Substitutions at the interface of a nanobody designed against ClpS

The target, the bacterial Clp protease adapter ClpS: MSGIVSNQGEVVPQTEESVEPREPEEYRVILLNDDFTTMEFVVSVLMTIFHKSLPEATKIMVDVHRKGKGIVGEYSYDIAATKINQVHGLARQMGFPLKCTMEKV

The starting nanobody: EVQLLESGGGEVQPGGSLRLSCAASGFTSDNYIDSWYRQAPGKQREWVSIILVLNVTNYAESVKGRFTISRDNAKNTLYLQMSSLRAEDTAVYYCARLDPDKHPDVTEENFDYWGQGTLVTVKP

Folding the sequences together gives this model.
């Protein structure tokens, strides 16, 4: 439990009387399709950054390819933001324009 | 204790081939990003190649079409197959391993684990 309010410099913005600020898993992380990112790279991202099994990663990749987007999972805001940055950094290192976003559930 | 250990370096004529190996031991996960780097005498260390799961790879422009990175997970060994070697490929070659759970970016400073290197000399 300790360390939940880490790098926000502090301030727990909650106005409620409870002190323990923990972000709920309110954000859906989404991968977006593009014409240049390979299917194998999308699966690799899902396995390495999101810890999906090969079958799970493949299913999400098919959704990205066929539906234009794939839902990866739901996370707290801070975790979702971190994962999105990791996806973009790895994609750019590998030469792909893959986009990852989040939306509130 | 974790260790990366390169082997396979040596002298070779221009146009020749070598295969470097990097044995990984003591690691408790297989969720790593692996790379080769090299450092020529008097130069800064430079990135050569990277490999992800499912053999997703990339290469520095100077080695594309000549070098092939691969990995045998059963043997916990990373490889660099080098062909059409040139004098400018002379360098100490290092394998490096990055834990993506610890680092947001794939940059040289974020590789926590490095081998001691193996020397490749391409005769002029």

The site lay mainly on two ClpS helices, one carrying Phe41, Met47 and Thr48, the other Leu90, Gln93 and Met94. The nanobody's CDR2 loop covered this largely hydrophobic surface with Ile50, Leu52, Val53, Leu54 and Val56, while CDR3 reached target His51 and Gln93. Numbering is sequential along each chain and follows no antibody scheme.

All structures and binding effects here were computed, and none was tested experimentally. Each round modified the best design so far, the incumbent, and was judged against it.

Round 1 combined Asn31Thr in CDR1 with Ile50Tyr in CDR2, and predicted binding was reduced. Asn31 had grazed target Met47 and Thr48, and Ile50 had rested on target Met94. The variant could not be placed reliably, perhaps because a tyrosine ring needed more room than isoleucine.

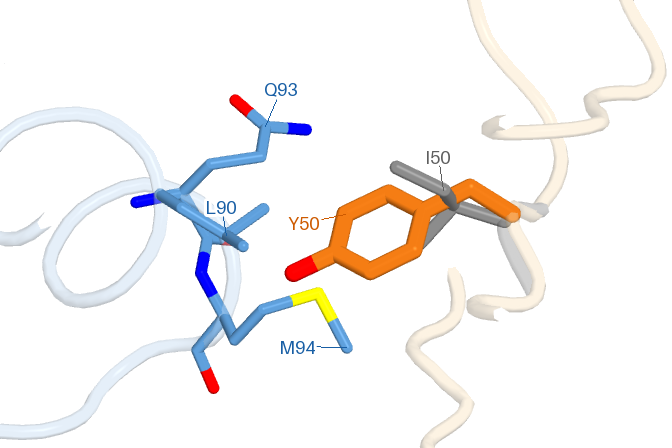
Ile50Tyr overlaid on the incumbent's pose, with the old side chain gray, the new one orange, and target Leu90, Gln93 and Met94 blue. In every panel, a dashed line is a polar contact in that particular model; some don't hold up in repeat predictions, and the text doesn't count them.

Round 2 paired Asn31Thr with Ile50Leu, leaving predicted binding essentially unchanged. Thr31 grazed the same residues as asparagine, Leu50 kept the contact with target Met94, and nearby packing shifted. Neither substitution was kept, but the tolerance of Thr31 pointed to tyrosine as the problem in round 1.

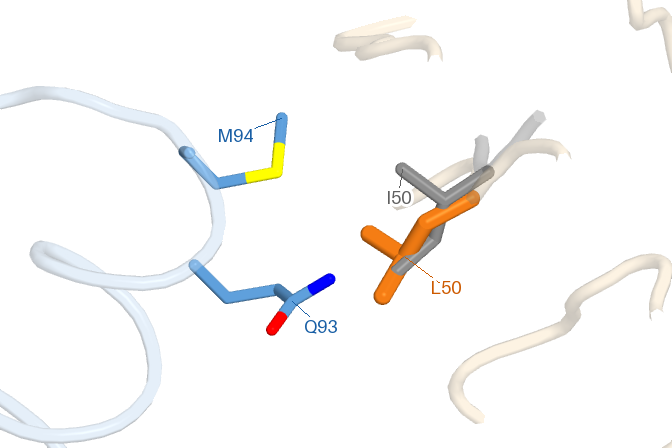
Ile50Leu beside target Gln93 and Met94.

Round 3 introduced Asn31His and Val53Leu, and predicted affinity increased. In CDR2, Val53 had packed against target Ser44, Met47 and Thr48. Leu53 still covered the latter two, and its backbone hydrogen-bonded to Ser44, while His31 only brushed Thr48. The longer aliphatic side chain may have seated the loop better, although its effect was not isolated. Both substitutions entered the incumbent.

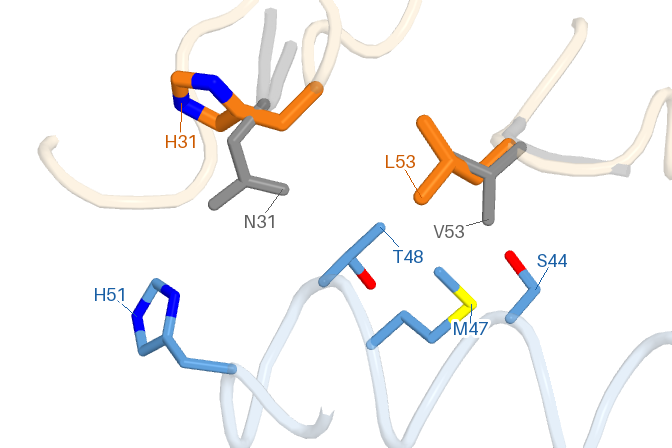
Val53Leu and Asn31His with target Ser44, Met47, Thr48 and His51.

Round 4 tried His31Asp with Leu52Phe, and the predicted effect was strongly negative. His31 had made little contact, but Leu52 had bridged the two helices through target Phe41, Leu90 and Met94. No dependable complex emerged. A rigid ring may fit poorly in that space despite being hydrophobic, though the added charge could also have mattered.

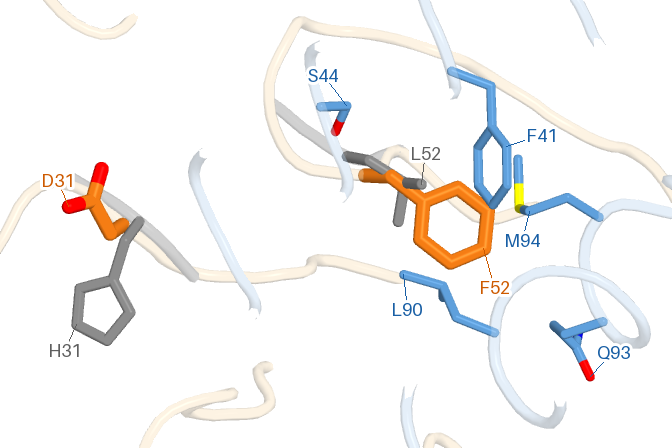
Leu52Phe and His31Asp overlaid on the incumbent's pose, with target Phe41, Leu90 and Met94.

In round 5, the variant carrying Leu53Tyr and Pro104Leu was predicted to bind worse. Tyr53 preserved the backbone bond to target Ser44 and the packing on Met47, but lost Thr48. In CDR3, Leu104 added target Ile49 to proline's contact with Gln86. That gain may have been outweighed by the lost packing or by the loss of proline's stiffness.

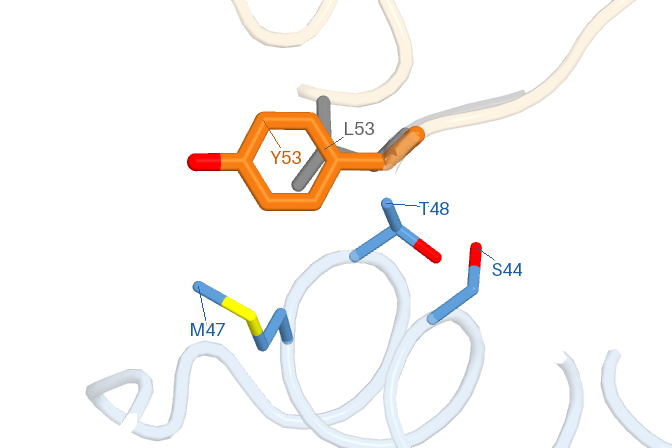
Leu53Tyr against target Ser44, Met47 and Thr48.

Round 6 brought Leu53Gly and Glu109Asp, and predicted affinity decreased sharply. Glu109 in CDR3 had had no consistent partner, so the likelier cause was removal of the leucine that covered target Met47 and Thr48. Glycine also loosens a backbone, and the variant's placement was uncertain.

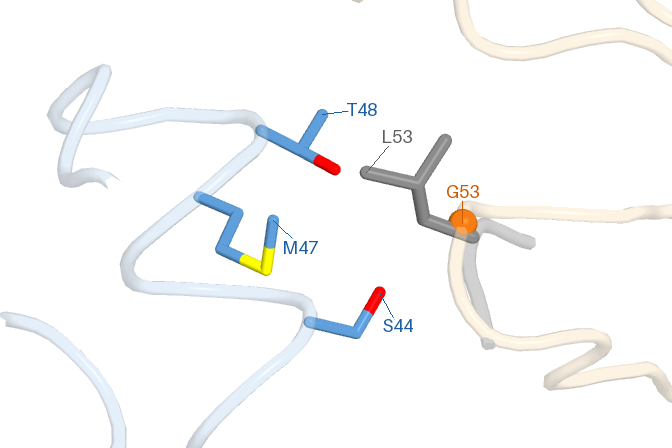
Leu53Gly near target Ser44, Met47 and Thr48.

Round 7 changed CDR3 with His103Ser and Glu108Pro, and predicted binding was improved. His103 had lacked a stable contact, whereas Ser103 hydrogen-bonded through its backbone to target Gln86. Position 108 had no regular partner before or after. Elsewhere, binder Ile33 and Pro100 gained packing on target Thr48, binder Trp47 reached target Gln93, and binder Ile50 left target Met94. A smaller side chain and a restrictive proline may together have reshaped the loop. Both were carried forward.

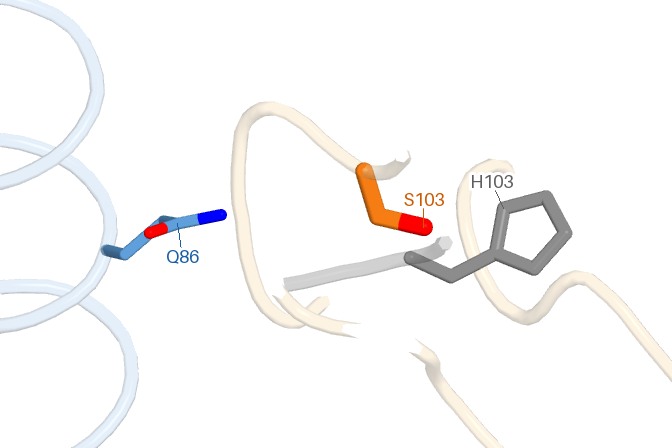
His103Ser next to target Gln86.

Round 8 combined His31Ser, Leu52Trp and Pro100Gln, with a large negative predicted effect. In the incumbent, His31 now hydrogen-bonded to target His51, Leu52 lay on target Phe41 and Leu90, and Pro100 engaged target Thr48 and Gln86. The variant had no trustworthy pose. Crowding by tryptophan would agree with round 4, but any of the three substitutions could have contributed.

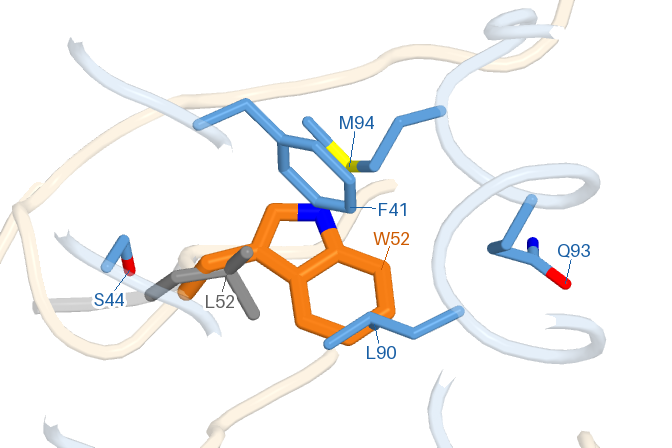
Leu52Trp superimposed on the incumbent's pose among target Phe41, Leu90 and Met94.

Round 9 made Leu53Gly, Asp101Gly and Val106Asn, and predicted binding was greatly reduced. The original side chains had supplied, respectively, packing on target Met47 and Thr48, a hydrogen bond to His51, and packing on Leu90. Two glycines and a polar amide probably could not replace them, and no clear binding mode remained.

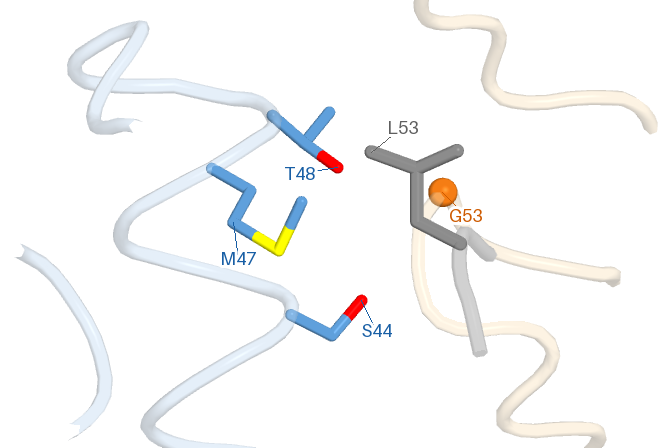
Leu53Gly laid over the incumbent's pose by target Ser44, Met47 and Thr48.

Round 10 put Ile50Tyr and Leu52Phe together, and the variant was predicted to bind far worse. Ile50 had touched target Gln93, and Leu52 target Phe41 and Leu90. As with each earlier aromatic substitution at these positions, the complex could not be modeled with confidence, suggesting limited room.

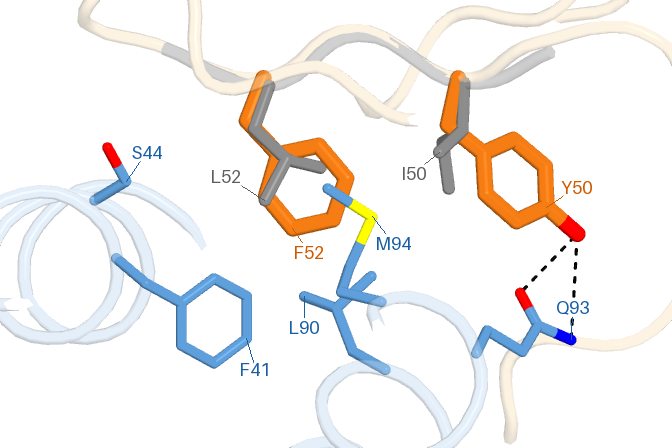
Leu52Phe and Ile50Tyr with target Phe41, Leu90, Gln93 and Met94.

With Pro100Val, Val106Ile and Asn110Ser in round 11, predicted affinity increased. Val100 retained proline's packing on target Thr48 and its backbone bond to Gln86, and also reached Ile49. Ile106, one carbon larger than valine, extended from target Leu90 to Ile49 and Gln86. Position 110 stayed out of steady contact. Binder Pro108 settled onto target Gln93, while binder Ile33, Trp47 and Asp101 lost some packing. Fuller hydrophobic coverage of target Ile49 plausibly explained the gain, and all three substitutions were kept.

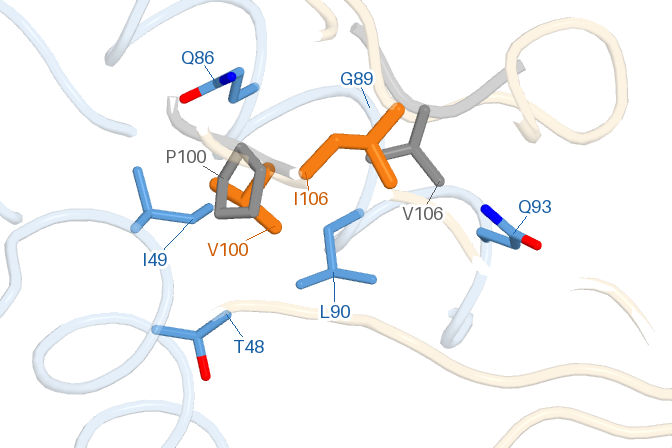
Val106Ile and Pro100Val with target Thr48, Ile49, Gln86 and Leu90.

Round 12 tested His31Arg and Pro104Ser, and predicted affinity decreased steeply. Arg31 hydrogen-bonded to target His51 and the Met47 backbone, but lacked histidine's packing against His51. Pro104's backbone had bonded to target Asn85, whereas Ser104 merely skimmed Gln86. Binder Ile33, Ile50 and Val100 also lost contacts, so arginine's extra hydrogen bond apparently could not offset a wider loosening.

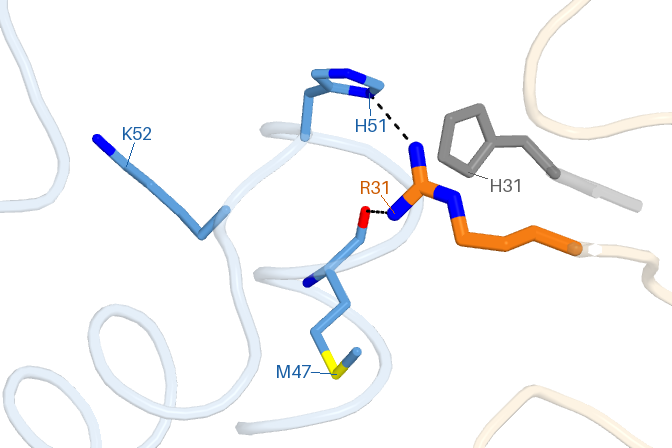
His31Arg with target Met47, His51 and Lys52, the incumbent overlaid on the variant's pose.

Round 13 paired Leu53Ser with Val100Gln, and the predicted effect was strongly negative. Leu53 had bonded through its backbone to target Ser44, and Val100 had covered target Thr48 and Ile49. No convincing pose was found. Both replacements could in principle make the same backbone bonds, suggesting that the nonpolar side chains mattered too.

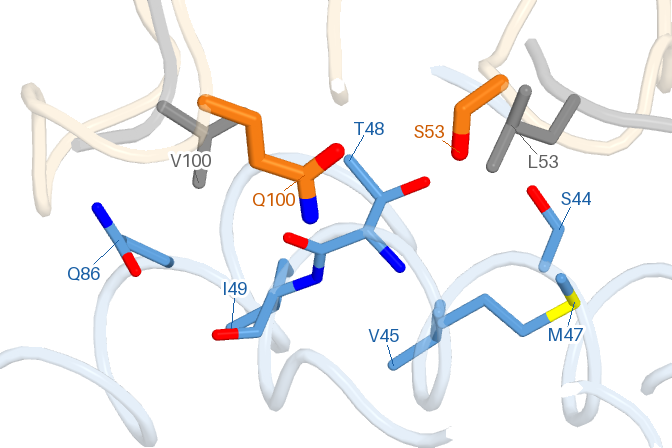
Val100Gln and Leu53Ser overlaid on the incumbent's pose near target Ser44, Thr48, Ile49 and Gln86.

In round 14, Asn58Leu and Asp101His greatly reduced predicted binding. Asn58 in CDR2 had hydrogen-bonded to the backbone of target Gln93 and leaned on Met94, while Asp101 had bonded to target His51. Leucine's side chain cannot hydrogen-bond, and histidine differs from aspartate in shape and charge. Either loss could explain why the variant lacked a reliable pose.

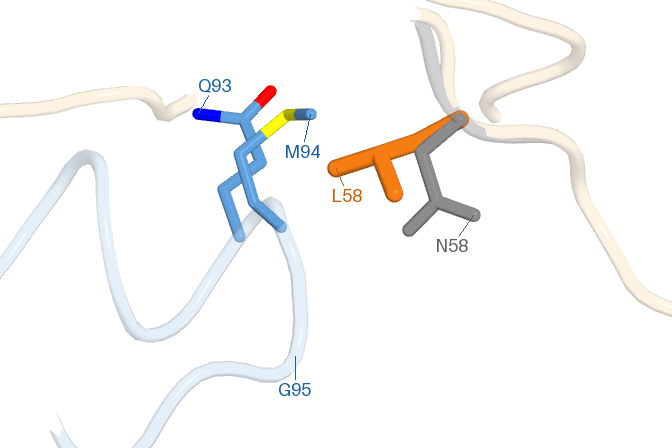
Asn58Leu placed on the incumbent's pose beside target Gln93, Met94 and Gly95.

The round 15 variant, with Leu53Asp and Asn58Tyr, was predicted to bind much worse. It put a charge where leucine had sat by target Ser44, and a bulky ring in place of the amide bonded to target Gln93. Burying a carboxylate is costly and the ring may have been too large, but the model was too uncertain to show either.

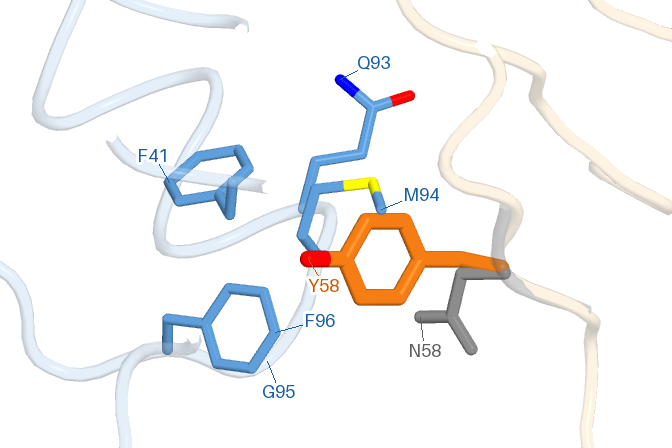
Asn58Tyr overlaid on the incumbent's pose near target Phe41, Gln93, Met94 and Phe96.

Round 16 introduced Asn55Gly in CDR2 and Asp112Asn in CDR3, and predicted binding was greatly improved. Neither position touched the target consistently before or after, and binder Asp105 lost a hydrogen bond to target Asn85, so the contacts did not explain the result. Glycine might have eased a turn in CDR2, or removing a charge might have helped CDR3. Both substitutions joined the incumbent.

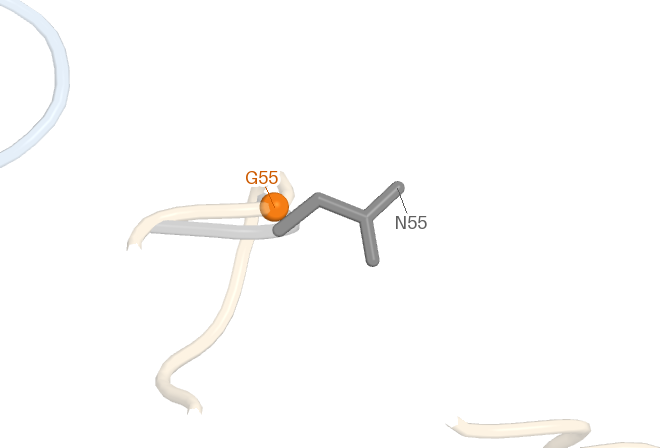
Asn55Gly, with no target residue near enough to draw.

Round 17 tried Val100Ile and Pro108Asn, and predicted affinity decreased sharply. Ile100 kept valine's contacts, Asn108 exchanged proline's packing on target Gln93 for a hydrogen bond, and binder Ile106 lost target Ile49. The larger residue at 100 may have displaced Ile106, or the loop may have slackened without proline.

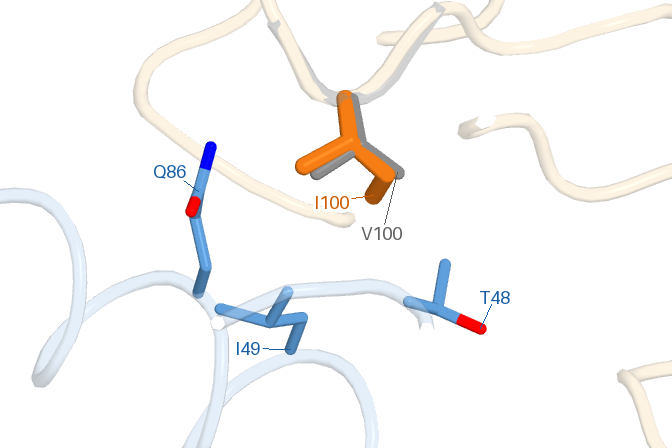
Val100Ile against target Thr48, Ile49 and Gln86.

Round 18 combined Val56Ala with Ser103Gly, for a large negative predicted effect. Val56 had packed against target Glu40 and Phe41, and Ser103's backbone had bonded to target Gln86. The variant's orientation was unresolved. Alanine would cover less surface, and glycine might have left the backbone too mobile to hold its bond.

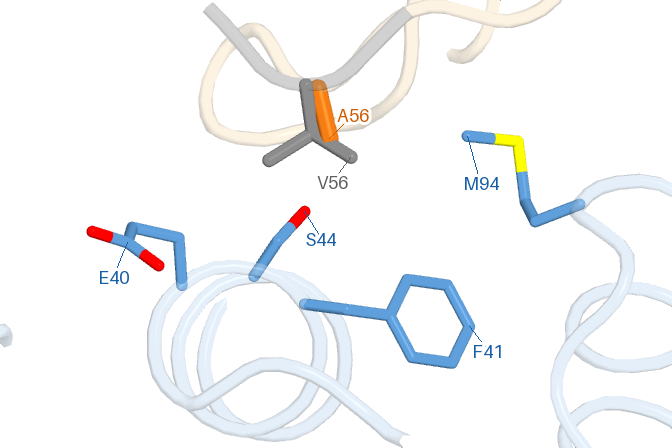
Val56Ala superimposed on the incumbent's pose by target Glu40, Phe41, Ser44 and Met94.

Round 19 made Leu53Ser, Asp105Ser and Thr107Gly, and predicted binding was much reduced. Leu53 had rested on target Met47, whereas Asp105 had only grazed target Asn85 and Gln86, and Thr107 target Gln93. No secure pose resulted. Losing leucine was the likeliest cause, consistent with the earlier glycine, serine and aspartate variants there.

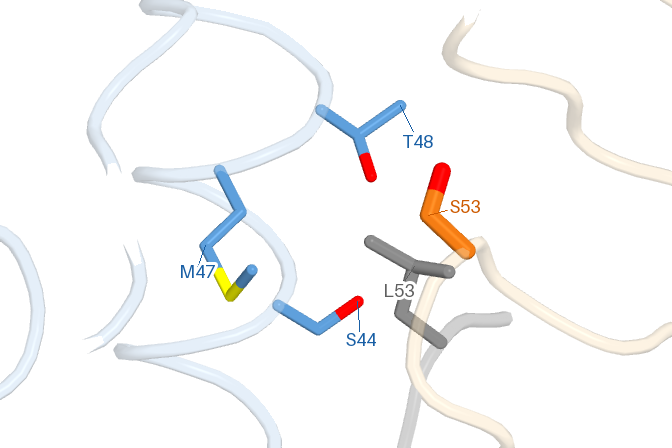
Leu53Ser laid over the incumbent's pose near target Ser44, Met47 and Thr48.

The best design was the incumbent from round 16, which had a confidently modeled interface and was predicted to bind far better than the start. It carried Asn31His, Val53Leu, Asn55Gly, Pro100Val, His103Ser, Val106Ile, Glu108Pro, Asn110Ser and Asp112Asn.

Its sequence: EVQLLESGGGEVQPGGSLRLSCAASGFTSDHYIDSWYRQAPGKQREWVSIILLLGVTNYAESVKGRFTISRDNAKNTLYLQMSSLRAEDTAVYYCARLDVDKSPDITPESFNYWGQGTLVTVKP

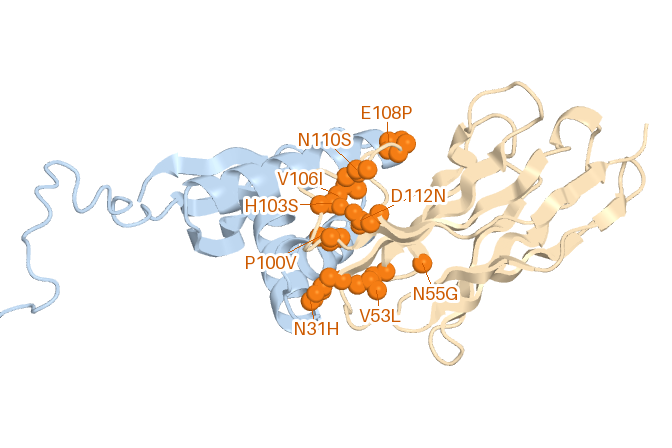
The final complex, with ClpS pale blue, the nanobody pale orange, and side chains that differ from the start as orange spheres.

Because substitutions always came in groups, preferences at single positions remain inferences. The predictions favored medium-sized aliphatic side chains across the two ClpS helices. In CDR2, that meant isoleucine or leucine at 50 by target Met94, Leu52 between target Phe41 and Leu90, Leu53 on target Met47, and Val56 on target Glu40 and Phe41. In CDR3, it meant Val100 and Ile106 around target Ile49.

Around that core, the favored designs had His31 and Asp101 hydrogen-bonded to target His51, Asn58 bonded to the backbone of target Gln93, and the CDR3 backbone bonded to target Asn85 and Gln86, possibly helped by Ser103 and the prolines at 104 and 108. Binder Gly55 and Asn112 were favored as a pair without steady contact. The predictions argued against aromatic rings at binder positions 50, 52 and 53, against tiny or polar residues in the hydrophobic core, and against giving up packing to gain a hydrogen bond.